Shaping a minibinder for an archaeal eS6

The target is eS6, a protein of the small ribosomal subunit, from a Candidatus Diapherotrites archaeon. The site is a stretch of its surface built from strands and loops.

Target sequence: MNIIVSDPKTRKAHVKAVDTMPYQGMKLGQEVDLSEIGLDGYKGIITGGSDKTGTPMRVNFPGTGRKKLLIYPGVGFRDGEKGERKKRPLRGNVIANDIHQLNIKVTHAGSKSLDELLPAQPKEKKESKK

Starting binder: GMPAYMKKEAEEYKAMITSKEDYIMLLVLEDYVDELANMYKIDGLSEEEKEVMALLMLKAYNQGASEEELIRIFMEAYKEFQ

The predicted pose of the binder on its target:
Amino acid sequence: MNIIVSDPKTRKAHVKAVDTMPYQGMKLGQEVDLSEIGLDGYKGIITGGSDKTGTPMRVNFPGTGRKKLLIYPGVGFRDGEKGERKKRPLRGNVIANDIHQLNIKVTHAGSKSLDELLPAQPKEKKESKK
Amino acid sequence: GMPAYMKKEAEEYKAMITSKEDYIMLLVLEDYVDELANMYKIDGLSEEEKEVMALLMLKAYNQGASEEELIRIFMEAYKEFQ
């Protein structure tokens, strides 16, 4: 399970891997304290997420359930033409254990940088061999 | 390209955003625009197009729009961008 933490100041996203999804019972649009994931002094807004099948959370669907919505499958629909409509699953707006990815945007930064608190391989290593 | 009436409507609504709650929901809807584009395999939306979509969706959301209505706004805006 991954939490994607985006910081508008650095314009970088950082990944926090977790064994259990935190913030259960909270919903899209809630501001949360990121100290629960090791980011002391940080706060952020839950802006999105998806379940383990990649189904996105729905802004207007309360709860943890899934709903199939009959929608057109893609672009190119034209007037008077019946495109093939498909039921596509959408997931409710409340966080539960089925959420595999959670997107959080930082609103209040702590004293330590996310690079320090969430150390991961840099995109590019600057040291060459020898 | 983007119709002038849509850009004007979005800009007017953006100027009316004064609450923290609306700003927060705009951030949520901007992320949702990206997820809808991915779900529909839409590439090449500009930053301006995404912002206009999110603003029109926020306006409808604040008027009580259902999820189906938000998705329709996204799809209709995309069709108008073509």

Every structure and outcome here is computed, not measured. The helical, 82-residue binder starts without a reliable pose on the target. Each design mutates the current lead and replaces it only by ranking better.

Problem: Binder Glu67, in helix 4, has no defined partner yet. What does E67L do?

Solution: It ranks worse than the start. Trading a charge for a hydrophobic side chain leaves the binder unplaced, so no contacts explain the drop.

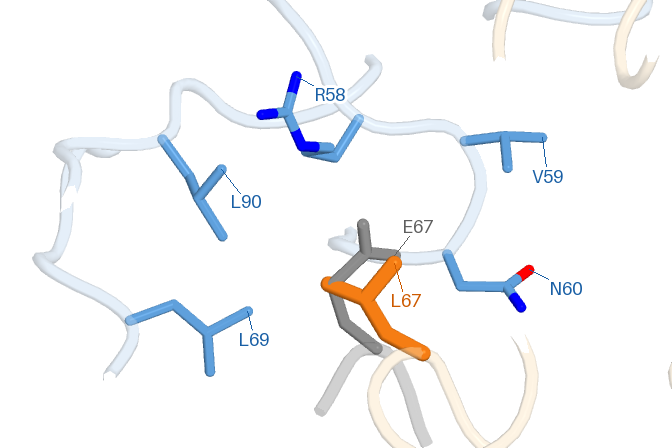
E67L near target Arg58, Leu69 and Leu90, with the old side chain gray, the new one orange and target residues blue. These views use one predicted model apiece and draw its polar contacts as dashes; only those that persist from model to model count as bonds in the text.

Problem: Binder Tyr61 in helix 3 and Met75 in helix 4 also lack defined partners. How does Y61N/M75L fare?

Solution: It ranks far better and becomes the current lead. The binder now docks, with Asn61 hydrogen-bonding to target Asn60 and Leu75 resting against target Tyr72. Either the polar pairing or the hydrophobic contact could be responsible.

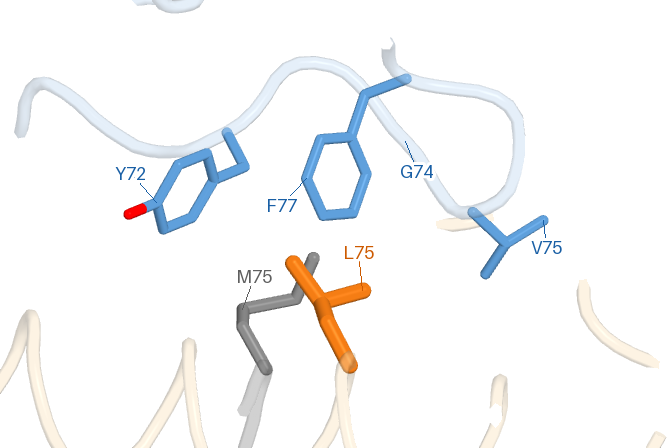
M75L beside target Tyr72, Val75 and Phe77.

Problem: In helix 2, binder Leu27 grazes target Ile45, Thr47 and Lys105, while binder Arg72 in helix 4 lies against target Tyr72 and hydrogen-bonds to it. What about L27E/R72F?

Solution: It ranks far worse, and the pose becomes uncertain. Phenylalanine cannot make arginine's hydrogen bond, and glutamate may sit poorly near target Ile45.

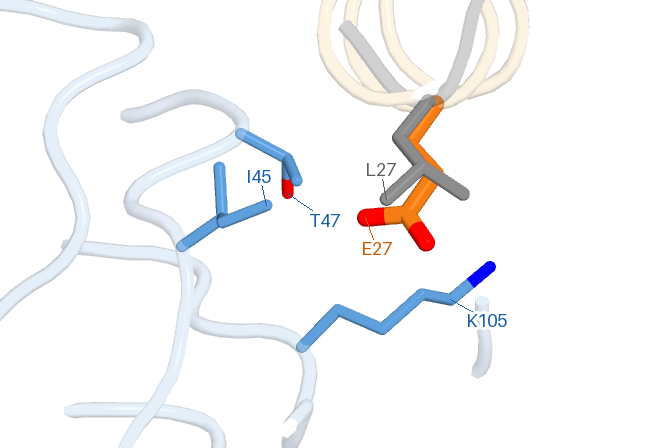
L27E overlaid on the earlier pose, with target Ile45, Thr47 and Lys105.

Problem: Binder Leu75 leans on target Tyr72. What happens with L75F?

Solution: It is predicted to impair binding greatly. The ring meets target Pro73 and Phe77 instead, while binder Tyr40 loses its hold on target Tyr72 and Gly74, and binder Tyr78 leaves target Val75. The extra bulk probably disturbs the fit along this loop.

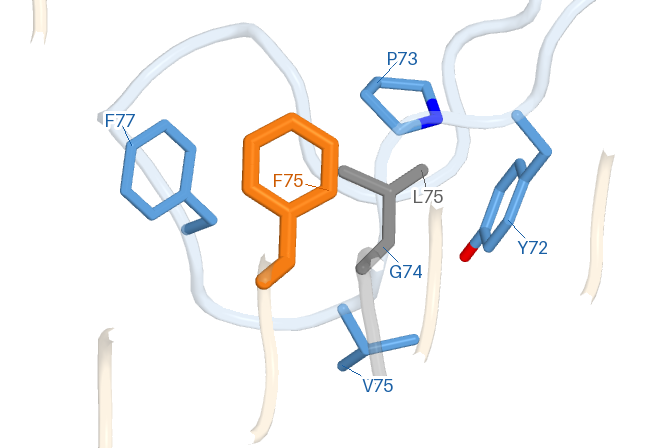
L75F with target Tyr72, Pro73 and Phe77.

Problem: Binder Ile71, in helix 4, touches the target's own Ile71. How does I71Y compare?

Solution: It ranks worse. Tyrosine keeps that contact and hydrogen-bonds to target Arg58, and salt bridges appear elsewhere, although binder Glu68 leaves target Leu69. These contacts do not readily explain the decline.

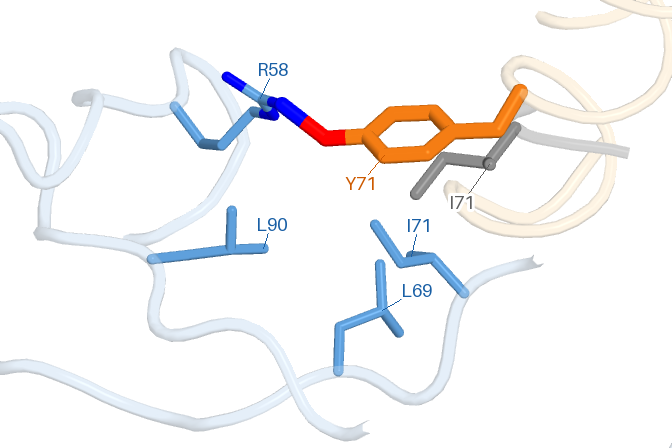
I71Y with target Arg58, Leu69 and Ile71.

Problem: Binder Ile24 in helix 2 covers target Gly29 and Ile45, and binder Tyr78 in helix 4 meets target Val75. What comes of I24M/Y78F?

Solution: The pair ranks far worse, with no dependable pose. Both replacements are hydrophobic, so the cause may be the loss of isoleucine's branched shape or tyrosine's hydroxyl.

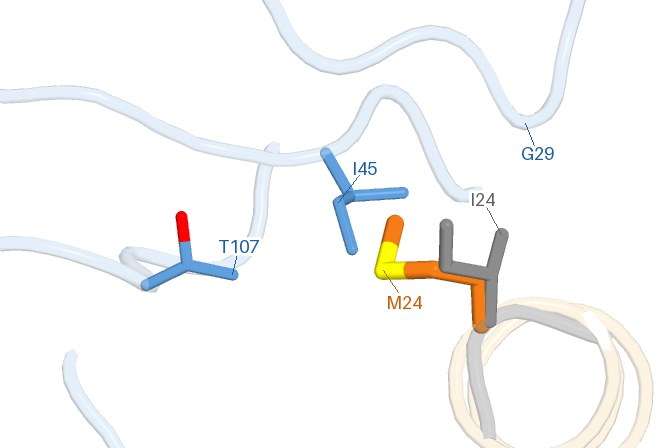
I24M overlaid on the earlier pose, with target Gly29 and Ile45.

Problem: Binder Met25, in helix 2, sits against target Val59, and binder Leu75 against target Tyr72. How does M25I/L75M do?

Solution: Predicted binding is greatly impaired, and the binder no longer docks convincingly. This fits a preference for leucine at 75, but isoleucine at 25 could be equally responsible.

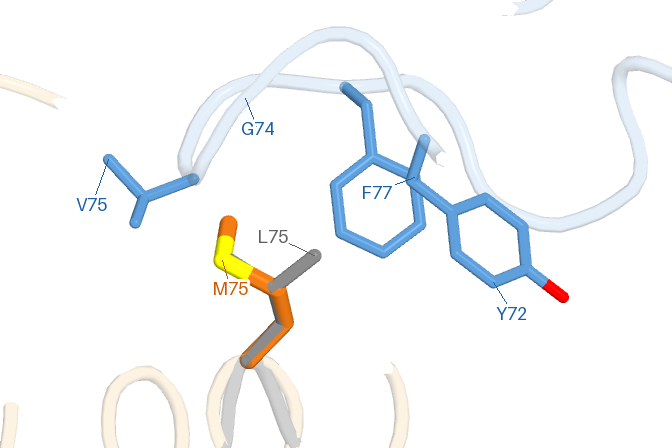
L75M overlaid on the earlier pose, with target Tyr72, Val75 and Phe77.

Problem: Binder Met25 and Tyr78 touch target Val59 and Val75, respectively. What is the effect of M25Q/Y78E?

Solution: It ranks far worse and has no settled pose. Valines offer glutamine and glutamate no polar side-chain partner, a plausible cost at either position.

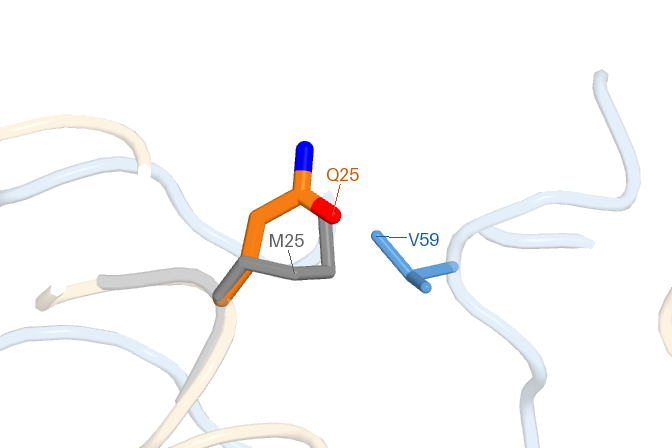
M25Q overlaid on the earlier pose, with target Val59.

Problem: Binder Met39, in helix 2, lies along target Arg88, and binder Ile71 meets target Ile71. Where does M39D/I71T land?

Solution: It ranks far worse, leaving the pose in doubt. Aspartate could in principle pair with arginine, but both mutations shorten or shrink a hydrophobic side chain, which may cost too much packing.

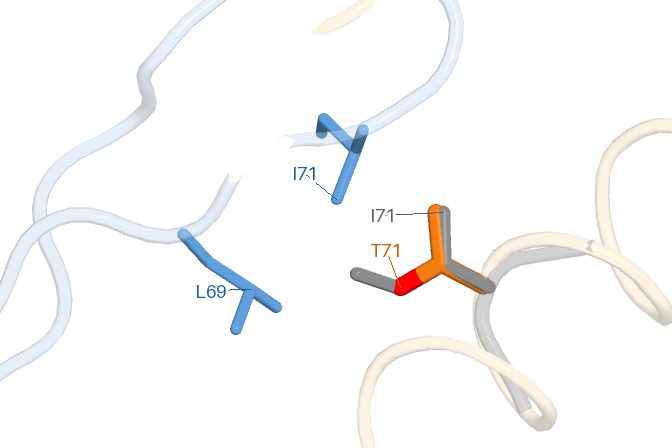
I71T overlaid on the earlier pose, with target Leu69 and Ile71.

Problem: In helix 4, binder Leu70 brushes target Arg58, and binder Lys79 brushes target Asp79. What does L70Q/K79R bring?

Solution: It is predicted to improve binding and becomes the current lead. Gln70 lightly touches target Arg58 and Asn60. Arg79 hydrogen-bonds to the backbone of target Val75 and Phe77, despite the positive target Arg78 nearby, and binder Arg72 gains a salt bridge to target Asp79. A firmer grip on this loop is a likely reason, though neither mutation is tested alone.

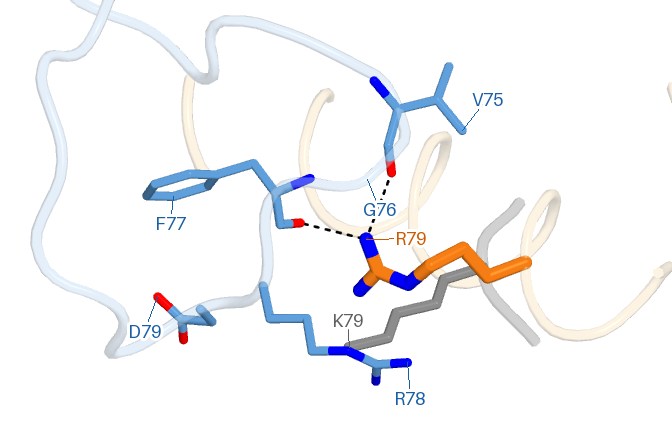
K79R with target Val75, Phe77, Arg78 and Asp79.

Problem: Binder Glu35, in helix 2, rests on target Pro56, and binder Arg79 holds the loop backbone. How does E35M/R79K perform?

Solution: It ranks far worse. Met35 still touches target Pro56, but Lys79 finds no lasting partner, the binder shifts, and the bridge to target Asp79 disappears. Lysine keeps the charge but may miss arginine's broader hydrogen-bonding reach, and Met35 may contribute too.

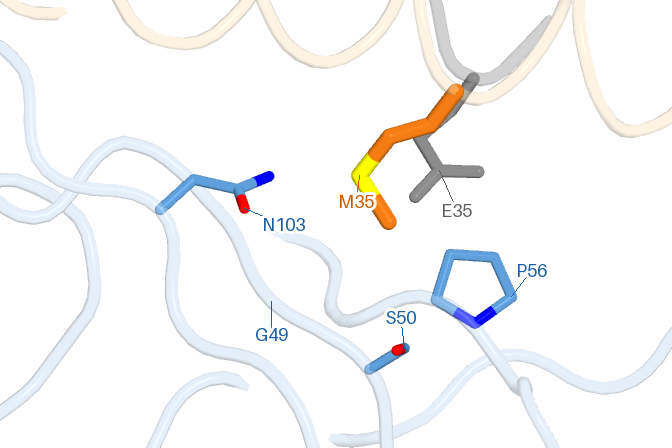
E35M with target Pro56 and Asn103.

Problem: Binder Asp31, in helix 2, hydrogen-bonds to target Thr47 and Asn103, while binder Arg79 bonds to the loop backbone. What follows from D31S/R79L?

Solution: The pair is predicted to impair binding severely. Ser31 merely touches target Thr47, and Leu79 rests on target Val75. Both sets of hydrogen bonds vanish, along with the bridge to target Asp79, and the remaining packing apparently cannot compensate.

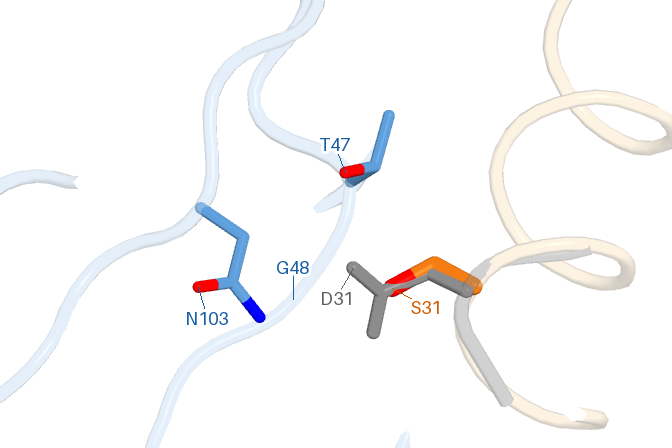
D31S with target Thr47 and Asn103.

Problem: Binder Ile24 contacts target Gly29 and Ile45, and binder Leu75 now spans target Tyr72 and Val75. What about I24F/L75H?

Solution: It ranks worse. Phe24 keeps target Ile45 but trades Gly29 for Glu31. His75 meets target Gly74 and Val75, bonding to the latter's backbone, but leaves Tyr72. Binder Arg72 also loses its packing on target Tyr72 and its salt bridge, perhaps outweighing the new bond.

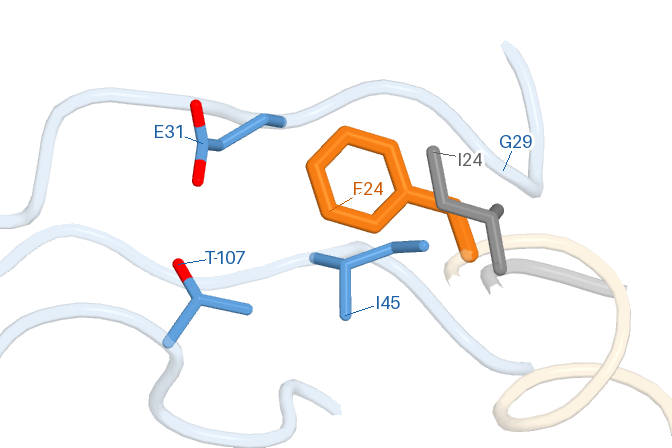
I24F with target Gly29, Glu31 and Ile45.

Problem: Binder Ile42, in a loop, nestles against target Val75. What does I42E do?

Solution: This design ranks far worse. Glu42 makes no stable contact, the binder moves, and its Tyr40 loses both target Gly74 and the backbone bond to target Tyr72. A charge seems poorly suited to this hydrophobic spot.

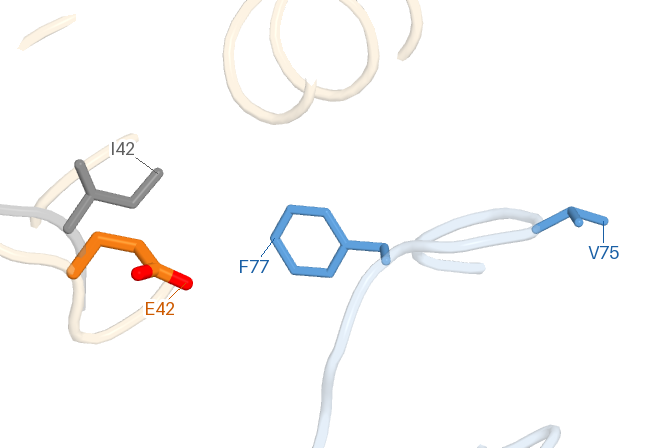
I42E with target Val75 and Phe77.

Problem: Binder Tyr32, in helix 2, lies against target Arg58. How does Y32W fare?

Solution: It ranks better and takes over as the current lead. Tryptophan keeps target Arg58 and also reaches Pro56 and Leu90, while binder Glu67 gives up the latter. The larger ring probably covers this patch more fully.

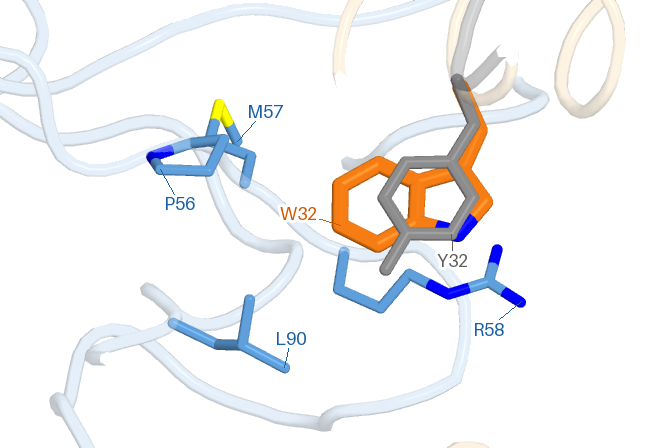
Y32W with target Pro56, Arg58 and Leu90.

Problem: Binder Tyr40, in helix 2, touches target Ile71, Tyr72, Gly74 and Val75 and hydrogen-bonds to the Tyr72 backbone. Binder Leu75 meets target Tyr72 and Val75. What results from Y40F/L75N?

Solution: It is predicted to impair binding. Phe40 retains only target Ile71, and Asn75 just skims the loop. The missing hydroxyl and the lost hydrophobic contact could each loosen the fit.

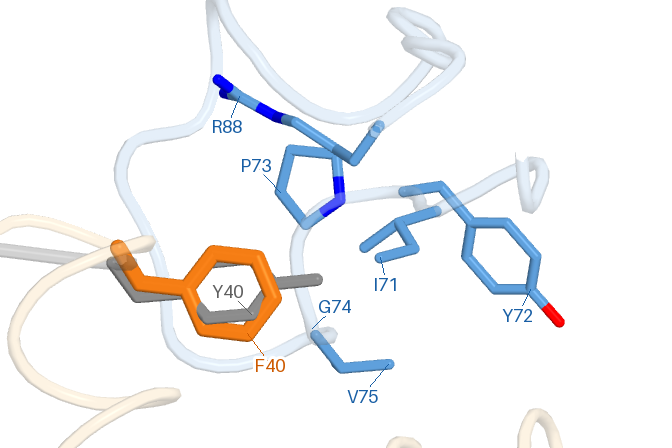
Y40F with target Ile71, Tyr72, Gly74 and Val75.

The best design overall carries Y32W/Y61N/L70Q/M75L/K79R. It ranks far better than the start and has a confidently predicted interface.

Final binder: GMPAYMKKEAEEYKAMITSKEDYIMLLVLEDWVDELANMYKIDGLSEEEKEVMALLMLKANNQGASEEEQIRIFLEAYREFQ

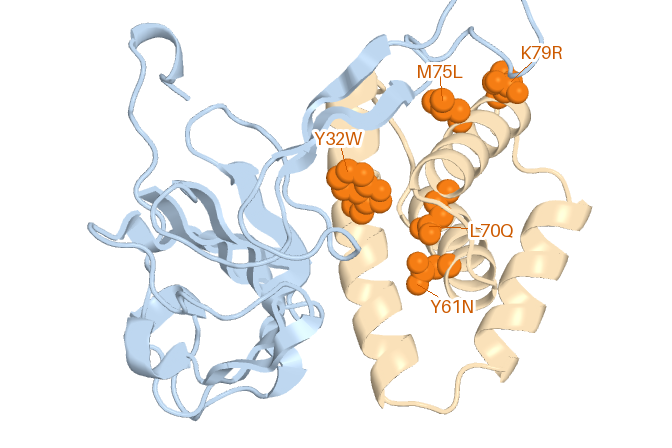
The final complex, with the target pale blue, the binder pale orange and side chains that differ from the start as orange spheres.

The predictions favor a binder that engages the target through helices 2 and 4. Single mutations give the clearest guidance: tryptophan at binder position 32 over target Pro56, Arg58 and Leu90, isoleucine at 42 and 71, and leucine at 75. Around target Tyr72 and Val75, binder Tyr40 and Tyr78 add packing, while Tyr40, Arg72 and Arg79 supply hydrogen bonds.

Elsewhere, the models favor keeping hydrophobic side chains at binder positions 24, 25 and 39, Asp31 against target Thr47 and Asn103, and the polar Asn61 and Gln70 beside target Asn60 and Arg58. That evidence is weaker because these positions changed only in pairs. The predictions argue against rings at 71 or 75, a negative charge at 42, and designs that give up the hydrogen bonds made from 31, 40, 72 or 79.